# Side-chain changes in a minibinder against an SCP2 domain-containing protein

The target was an SCP2 domain-containing protein.

Target sequence: MGIENTITKVSEMAGSTSPMGASIKFNFGDSQIVIDGTGDSNVVSTDDSETQCTIDMSLDDFESMLSGELNPMAAFMGGQIQVSGDMSVAMKLQTLF

Starting minibinder: SRPLTPAEKAELIRKKRRNFDALAKALIEEVAKVDPETARELARKVAEGDYGAIVRFVEEIERAIGPRLSENGRMAAGFMKEIYRTIRAAESQ

Predicted starting complex, target first:
């Protein structure tokens, strides 16, 4: 499944969610998805922009997280994701998924 | 599901240790807001890298000043203990 379908799902999720109050980047290596929730709404983009928190993970694991098959905190505990930047922003993952 | 190779096991443990260290940094910052001397001692133990000793000190911090820690500080302490448990489990495979 290509990243285009994943972007669509993320945009639908972000659009139905209250603004995060923060910015977060999901870095897949060759690509990324950014959710900028610092304004009046959550804005999704694929540009490699600066964010308060970066989550390094595989796209496959990200898709599992979107589907509900992979819990964000379990992924952190298991080492499937790596967090850099503001850890308090990373803790918002539980409310986002 | 096949057993992990030694290289895969080592990489998994390194990733868990990296996440442990990130939480330790967060806990040091939260402890410093309440008890700067305890935060300096925690930082020294983290730099020494004995994860068992670090977790034992984290448990002491929780007992001594846990109610005064922020929610983020209490969560960081809890996650450090849980990650350590999973490192020990992975090492015993």

All structures and changes in binding described here were computed, and none was checked by experiment.

## Round 1: Asn72

Glutamate in place of Asn72, on the binder's fourth helix, was predicted to be neutral. Both side chains only grazed target Ser88 and Met91, so the added charge apparently had little to act on. A backbone hydrogen bond appeared between binder Lys15 and target Gln82, but the starting design remained the reference.

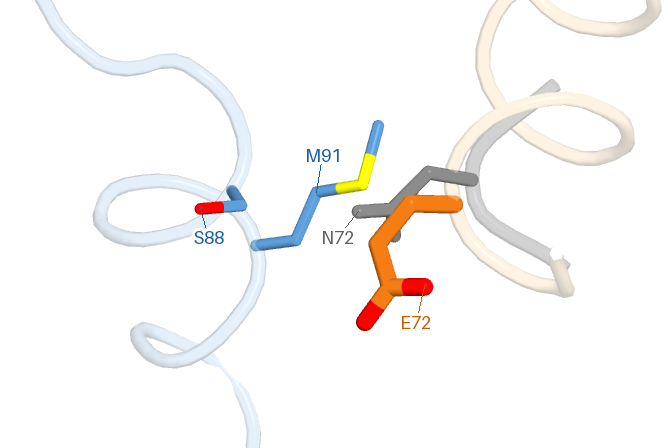
Glutamate (orange) in place of binder Asn72 (gray), with target Ser88 and Met91 in blue. Only one of the repeated predictions is pictured each time, with dashes for its possible hydrogen bonds; the description keeps to bonds found in a majority of the models.

## Round 2: Met75

Arginine in place of Met75, also on helix 4, left predicted binding about the same. It lay against target Met91 as methionine had, plausibly using its aliphatic stem. New contacts elsewhere, including a hydrogen bond from binder Arg18 to target Gln82, brought no clear advantage, and the mutation was not kept.

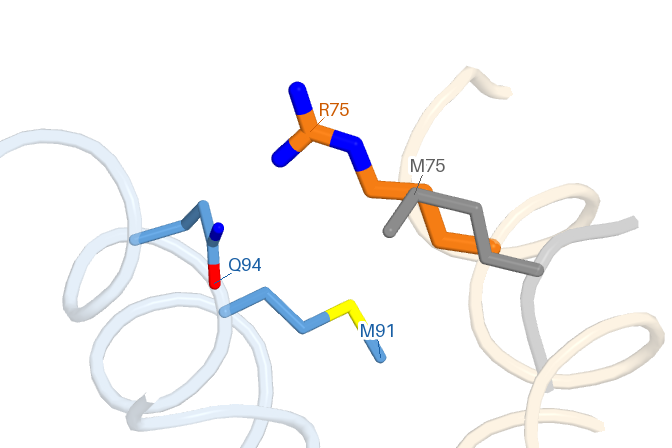
Arginine in place of binder Met75, with target Met91 and Gln94.

## Round 3: Ile83

Threonine in place of Ile83 on helix 4 made a far poorer predicted binder. Isoleucine had packed against target Phe76 and Met77, whereas the variant could not be placed reliably on the target. Threonine is similarly branched but smaller and polar, which probably suited this hydrophobic patch badly. Isoleucine stayed.

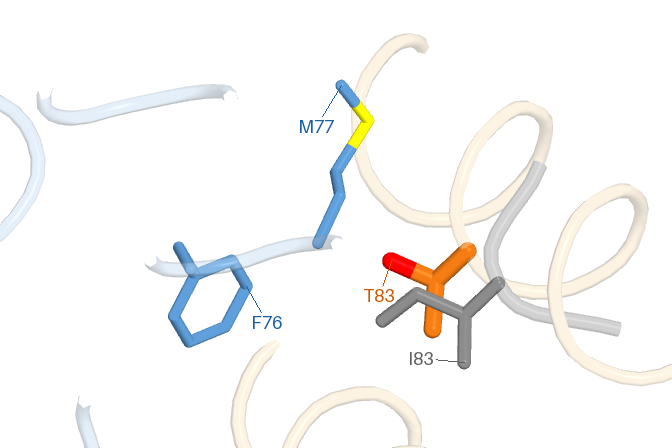
Threonine in place of binder Ile83, with target Phe76 and Met77.

## Round 4: Lys15, Lys16 and Arg18

Histidine in place of Lys15, glutamine in place of Lys16 and leucine in place of Arg18, all on binder helix 1, were together predicted to be strongly deleterious. In the reference, Lys15 and Arg18 had rested on target Gln82, Lys16 had hydrogen-bonded to the backbone of target Met77, and Arg18 had formed a salt bridge with target Asp56. The variant gave no trustworthy model of the complex and was dropped, with no way to assign the loss to one mutation.

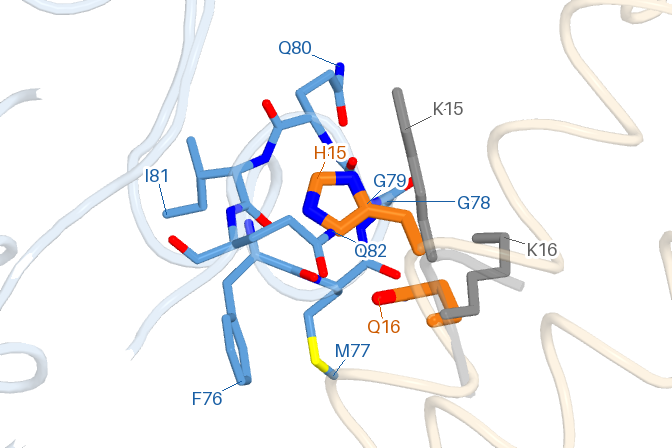
Glutamine in place of binder Lys16 and histidine in place of Lys15, overlaid on the reference pose beside target Phe76 through Gln82.

## Round 5: Arg18

With histidine in place of Arg18, the design was a far better predicted binder and became the reference. Histidine gave up the salt bridge to target Asp56, kept the packing against Gln82, and hydrogen-bonded to Ser84 and the backbone of Val83 on the same target strand. Binder Asn19 also gained a bond to that Val83 backbone, and binder Lys16 one to the backbone of target Gly78. The compact ring probably let helix 1 settle against the strand, a fit worth more than the charge pair.

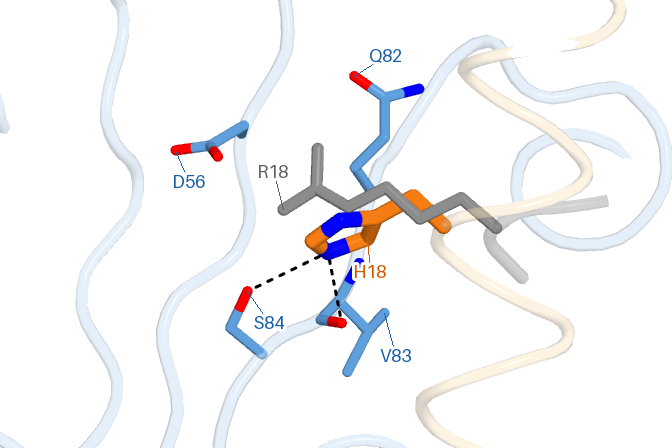
Histidine in place of binder Arg18, with target Asp56, Gln82, Val83 and Ser84.

## Round 6: Asn19

Tryptophan in place of Asn19 on helix 1 was predicted to be severely deleterious and was rejected. Asparagine had packed against target Phe76 while hydrogen-bonding to the target backbone at Phe76, Ile81 and Val83. No dependable pose emerged for the variant, presumably because a bulky indole could neither fit the site nor reproduce the amide's bonds.

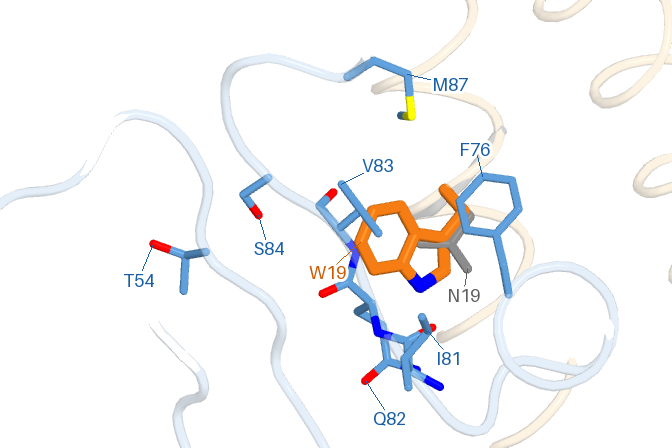
Tryptophan in place of binder Asn19, overlaid on the reference pose near target Phe76, Ile81, Gln82 and Val83.

## Round 7: Asn19

Serine in place of Asn19 gave a much poorer predicted binder, and the reference stood. The variant's position on the target was uncertain. Since serine is small and polar, crowding could not be the whole story here. Its short hydroxyl probably could not span the target backbone groups that asparagine had joined.

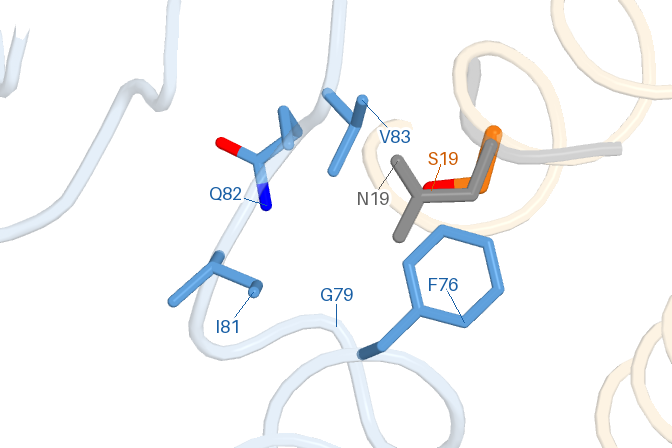
Serine in place of binder Asn19, overlaid on the reference pose near target Phe76, Gly79, Ile81 and Val83.

## Round 8: Leu12

Phenylalanine in place of Leu12 on helix 1 was predicted to be deleterious, so leucine was retained. Either residue only brushed target Gly78, but binder Lys16 lost its hydrogen bond to that glycine's backbone. The ring may have disturbed this edge of the interface without adding packing of its own.

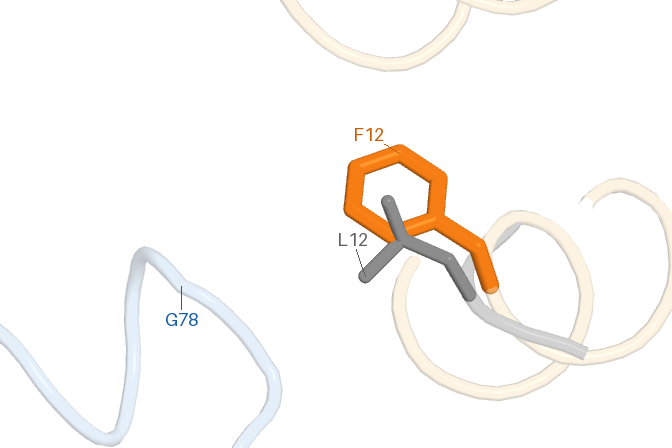
Phenylalanine in place of binder Leu12, with target Gly78.

## Round 9: Ile83

Putting phenylalanine in place of Ile83 produced a poorer predicted binder, which was set aside. The ring still met target Phe76 and Met77, so the contacts alone did not explain the decline. Taken with the larger loss for threonine, the result suggested that hydrophobicity mattered most here, and that size or shape counted too.

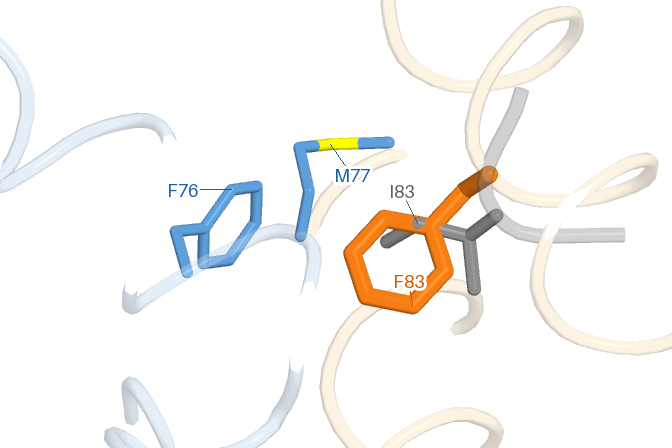
Phenylalanine in place of binder Ile83, with target Phe76 and Met77.

## Round 10: Phe79

For leucine in place of Phe79 on helix 4, the prediction was neutral. Phenylalanine had reached target Met73, Phe76, Met77 and Met91, while leucine kept only Met73. Why so much lost packing cost so little was unclear, though a smaller hydrophobic residue may have been enough. The reference kept phenylalanine.

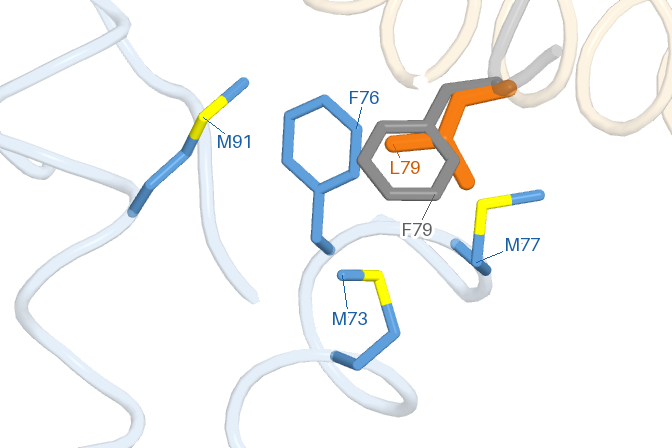
Leucine in place of binder Phe79, with target Met73, Phe76, Met77 and Met91.

## Round 11: Asn19

Phenylalanine in place of Asn19 was predicted to be highly deleterious and was discarded. The complex could no longer be modelled with confidence. A phenyl ring has no way to replace the amide's hydrogen bonds to the target backbone, and those bonds seemed to matter more than any hydrophobic contact it could offer target Phe76.

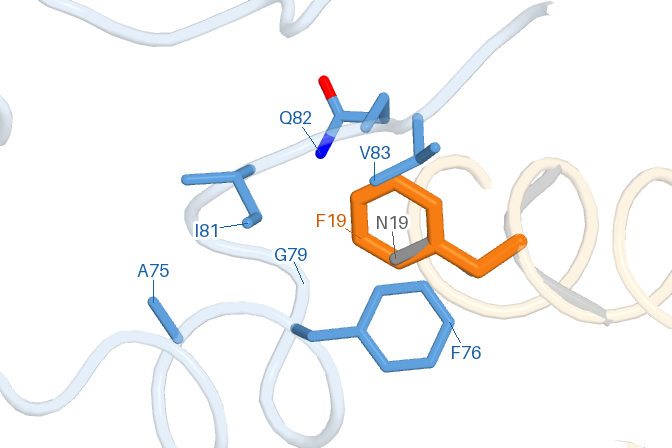
Phenylalanine in place of binder Asn19, overlaid on the reference pose near target Ala75, Phe76, Ile81 and Val83.

## Round 12: Ala76

Tyrosine in place of binder Ala76, on helix 4, was predicted to be beneficial and joined His18 in the reference. Alanine had made no consistent contact, whereas tyrosine reached target Met87 and Met91. Flexible methionine side chains pack well around aromatic rings, and covering more of this helical patch probably accounted for the gain.

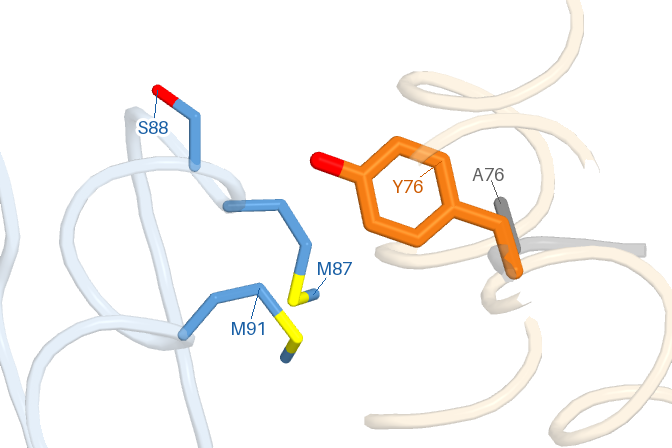
Tyrosine in place of binder Ala76, with target Met87, Ser88 and Met91.

## Round 13: His18

Asparagine in place of His18 yielded a poorer predicted binder, and histidine stayed. Asparagine merely skimmed target Gln82 and made neither hydrogen bond to Val83 or Ser84. Binder Phe79 also lost touch with target Phe76, while binder Lys15, Lys16 and Asn19 picked up contacts. Polarity alone seemed insufficient without histidine's reach and geometry.

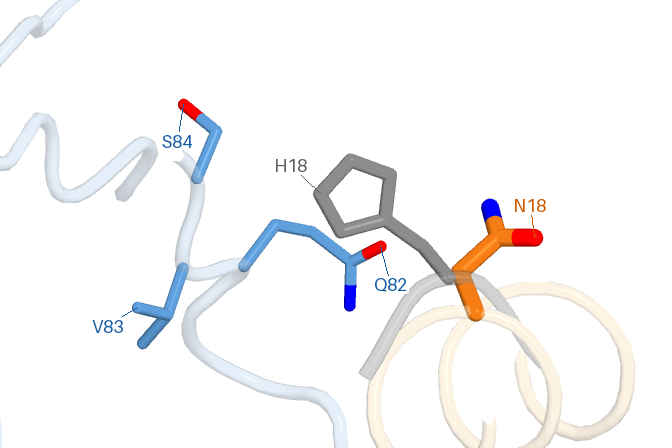
Asparagine in place of binder His18, with target Gln82, Val83 and Ser84.

## Round 14: Pro3, Val31 and Asn72

Isoleucine in place of Pro3, alanine in place of Val31 and phenylalanine in place of Asn72 were predicted to be neutral as a set, and none was kept. Binder positions 3, in a loop, and 31, on helix 1, had no lasting target contact before or after. Phe72 packed against target Met91 as binder Tyr76 lost that contact, so one ring may simply have substituted for the other.

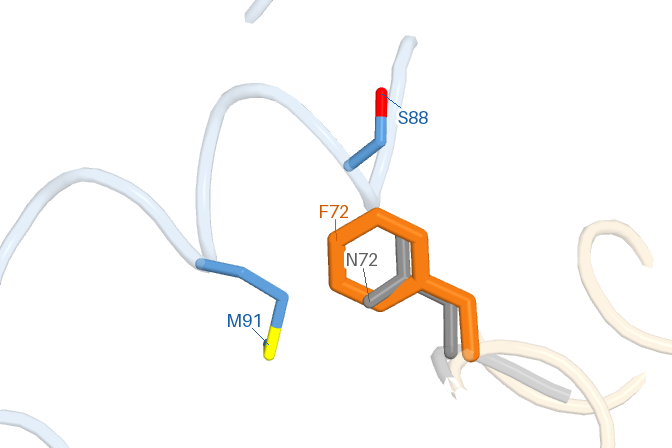
Phenylalanine in place of binder Asn72, with target Ser88 and Met91.

## Round 15: Thr86

Arginine in place of Thr86 on helix 4 made no appreciable difference to predicted binding, and the reference held. The longer side chain packed against target Met77, which threonine had scarcely reached. Losses elsewhere may have offset this: binder Lys16 no longer bonded to the Met77 backbone, and binder Ile83 came away from target Phe76.

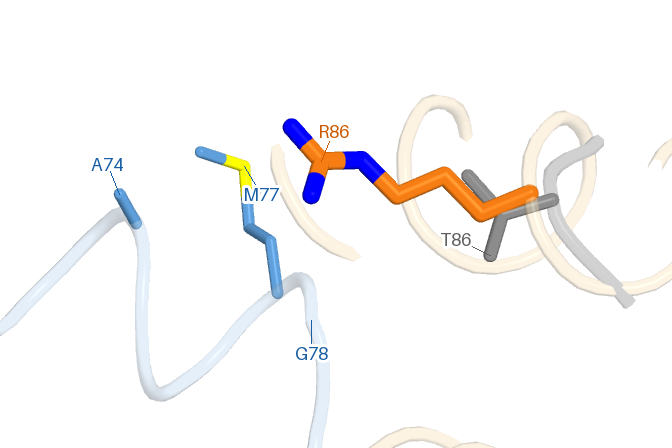
Arginine in place of binder Thr86, with target Ala74, Met77 and Gly78.

## Round 16: Ser92

Alanine in place of Ser92 was predicted to be neutral and was not adopted. This position lay at the far end of binder helix 4, where neither side chain engaged the target.

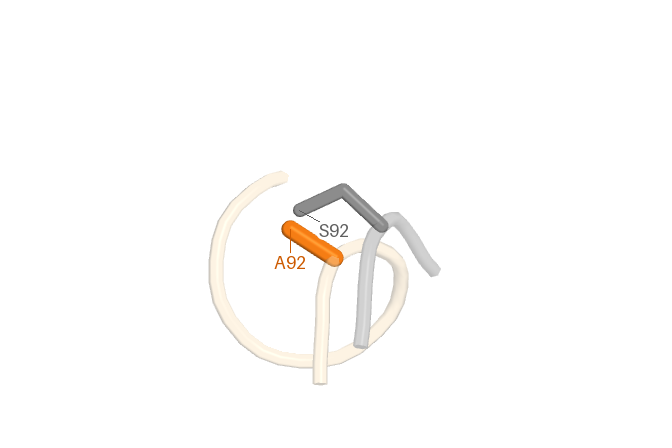
Alanine in place of binder Ser92, with no target residue near enough to be drawn.

## Round 17: Leu12, Lys15 and Asn19

Combining methionine in place of Leu12, methionine in place of Lys15 and arginine in place of Asn19 gave a far poorer predicted binder, which was dropped. Met12 made no steady contact, and Met15 hardly reached target Gln82. Arg19 still lay against target Phe76 but made none of asparagine's backbone hydrogen bonds.

Nearby, binder His18 lost its hold on target Gln82 and Val83, and binder Lys16 its bond to target Met77, although binder Asn72 and Met75 gained packing against target Met91. Earlier rounds made the loss of Asn19 a plausible cause, but this variant did not isolate it.

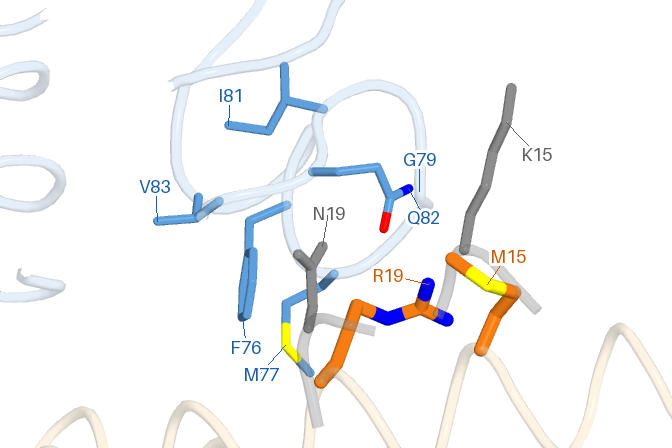
Arginine in place of binder Asn19 and methionine in place of Lys15, with target Phe76, Met77, Ile81, Gln82 and Val83.

## Round 18: Lys16, Leu23 and Thr86

Leucine in place of Lys16, alanine in place of Leu23 and arginine in place of Thr86 were together predicted to be beneficial, and all three entered the reference. On helix 1, Leu16 traded a hydrogen bond to the target Met77 backbone for packing against Gly78, while Ala23 kept contact with target Phe76 but gave up Met87. On helix 4, Arg86 lay across target Met77 and Gly78. Binder Phe79 now reached target Met87, and binder Asn72 and Met75 met target Met91.

A smaller residue at position 23 may have let helix 4 move closer while Leu16 and Arg86 covered the exposed glycine. No single mutation could be credited, and Arg86 alone had been neutral.

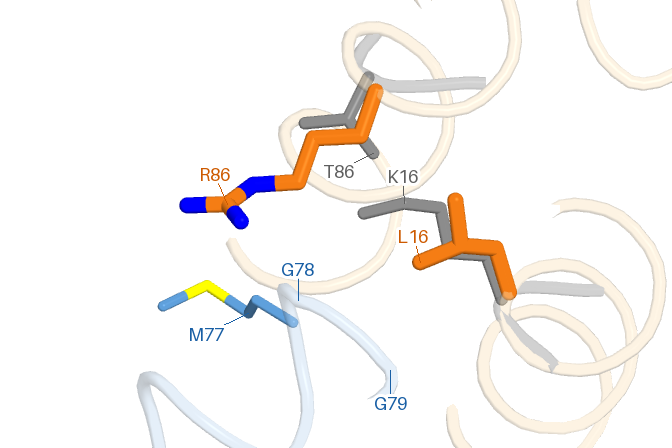
Leucine in place of binder Lys16 and arginine in place of Thr86, with target Met77, Gly78 and Gly79.

## Round 19: Ala10, Met75 and Ser92

With proline in place of Ala10, glutamine in place of Met75 and alanine in place of Ser92, predicted binding was essentially unchanged, and the reference stayed as it was. Binder positions 10 and 92 did not engage the target, and Gln75 preserved the packing against target Met91, as arginine had earlier. Proline often strains a helix, but no net cost showed in this combination.

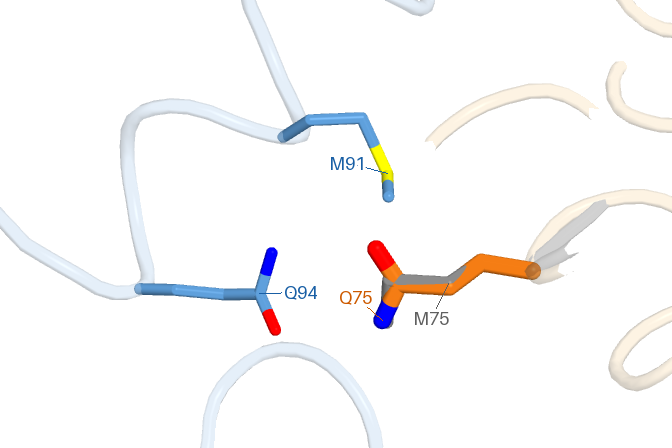
Glutamine in place of binder Met75, with target Met91 and Gln94.

## The resulting design

The best design was the reference from round 18, a far better predicted binder than the start, with a confidently modelled interface. It differed from the start by Leu16, His18, Ala23, Tyr76 and Arg86.

Final sequence: SRPLTPAEKAELIRKLRHNFDAAAKALIEEVAKVDPETARELARKVAEGDYGAIVRFVEEIERAIGPRLSENGRMYAGFMKEIYRRIRAAESQ

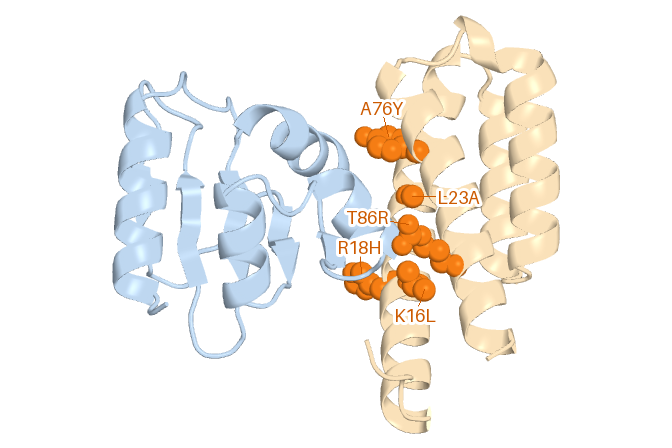
The whole final complex, with the target pale blue, the binder pale orange and the side chains that differ from the start as orange spheres.

## What this target wants from a binder

On helix 1, the predictions favored precise polar contacts. Binder Asn19 bonded to the target backbone at Phe76, Ile81 and Val83, and every variant lacking it fared far worse. Beside it, His18 fitted the target strand from Gln82 to Ser84 better than arginine or asparagine did.

On helix 4, they favored hydrophobic cover for the target's methionine-rich surface: isoleucine at binder position 83 against target Phe76 and Met77, tyrosine at position 76 against target Met87 and Met91, and phenylalanine or leucine at position 79. Binder Leu16, Ala23 and Arg86 were favored as a group, while positions 72 and 75 tolerated varied side chains.

The predictions argued against replacing binder Asn19 with either a smaller or a bulkier residue, against threonine or phenylalanine at position 83, and against phenylalanine at position 12. Added packing was favored only in designs that kept the hydrogen bonds of His18 and Asn19 intact.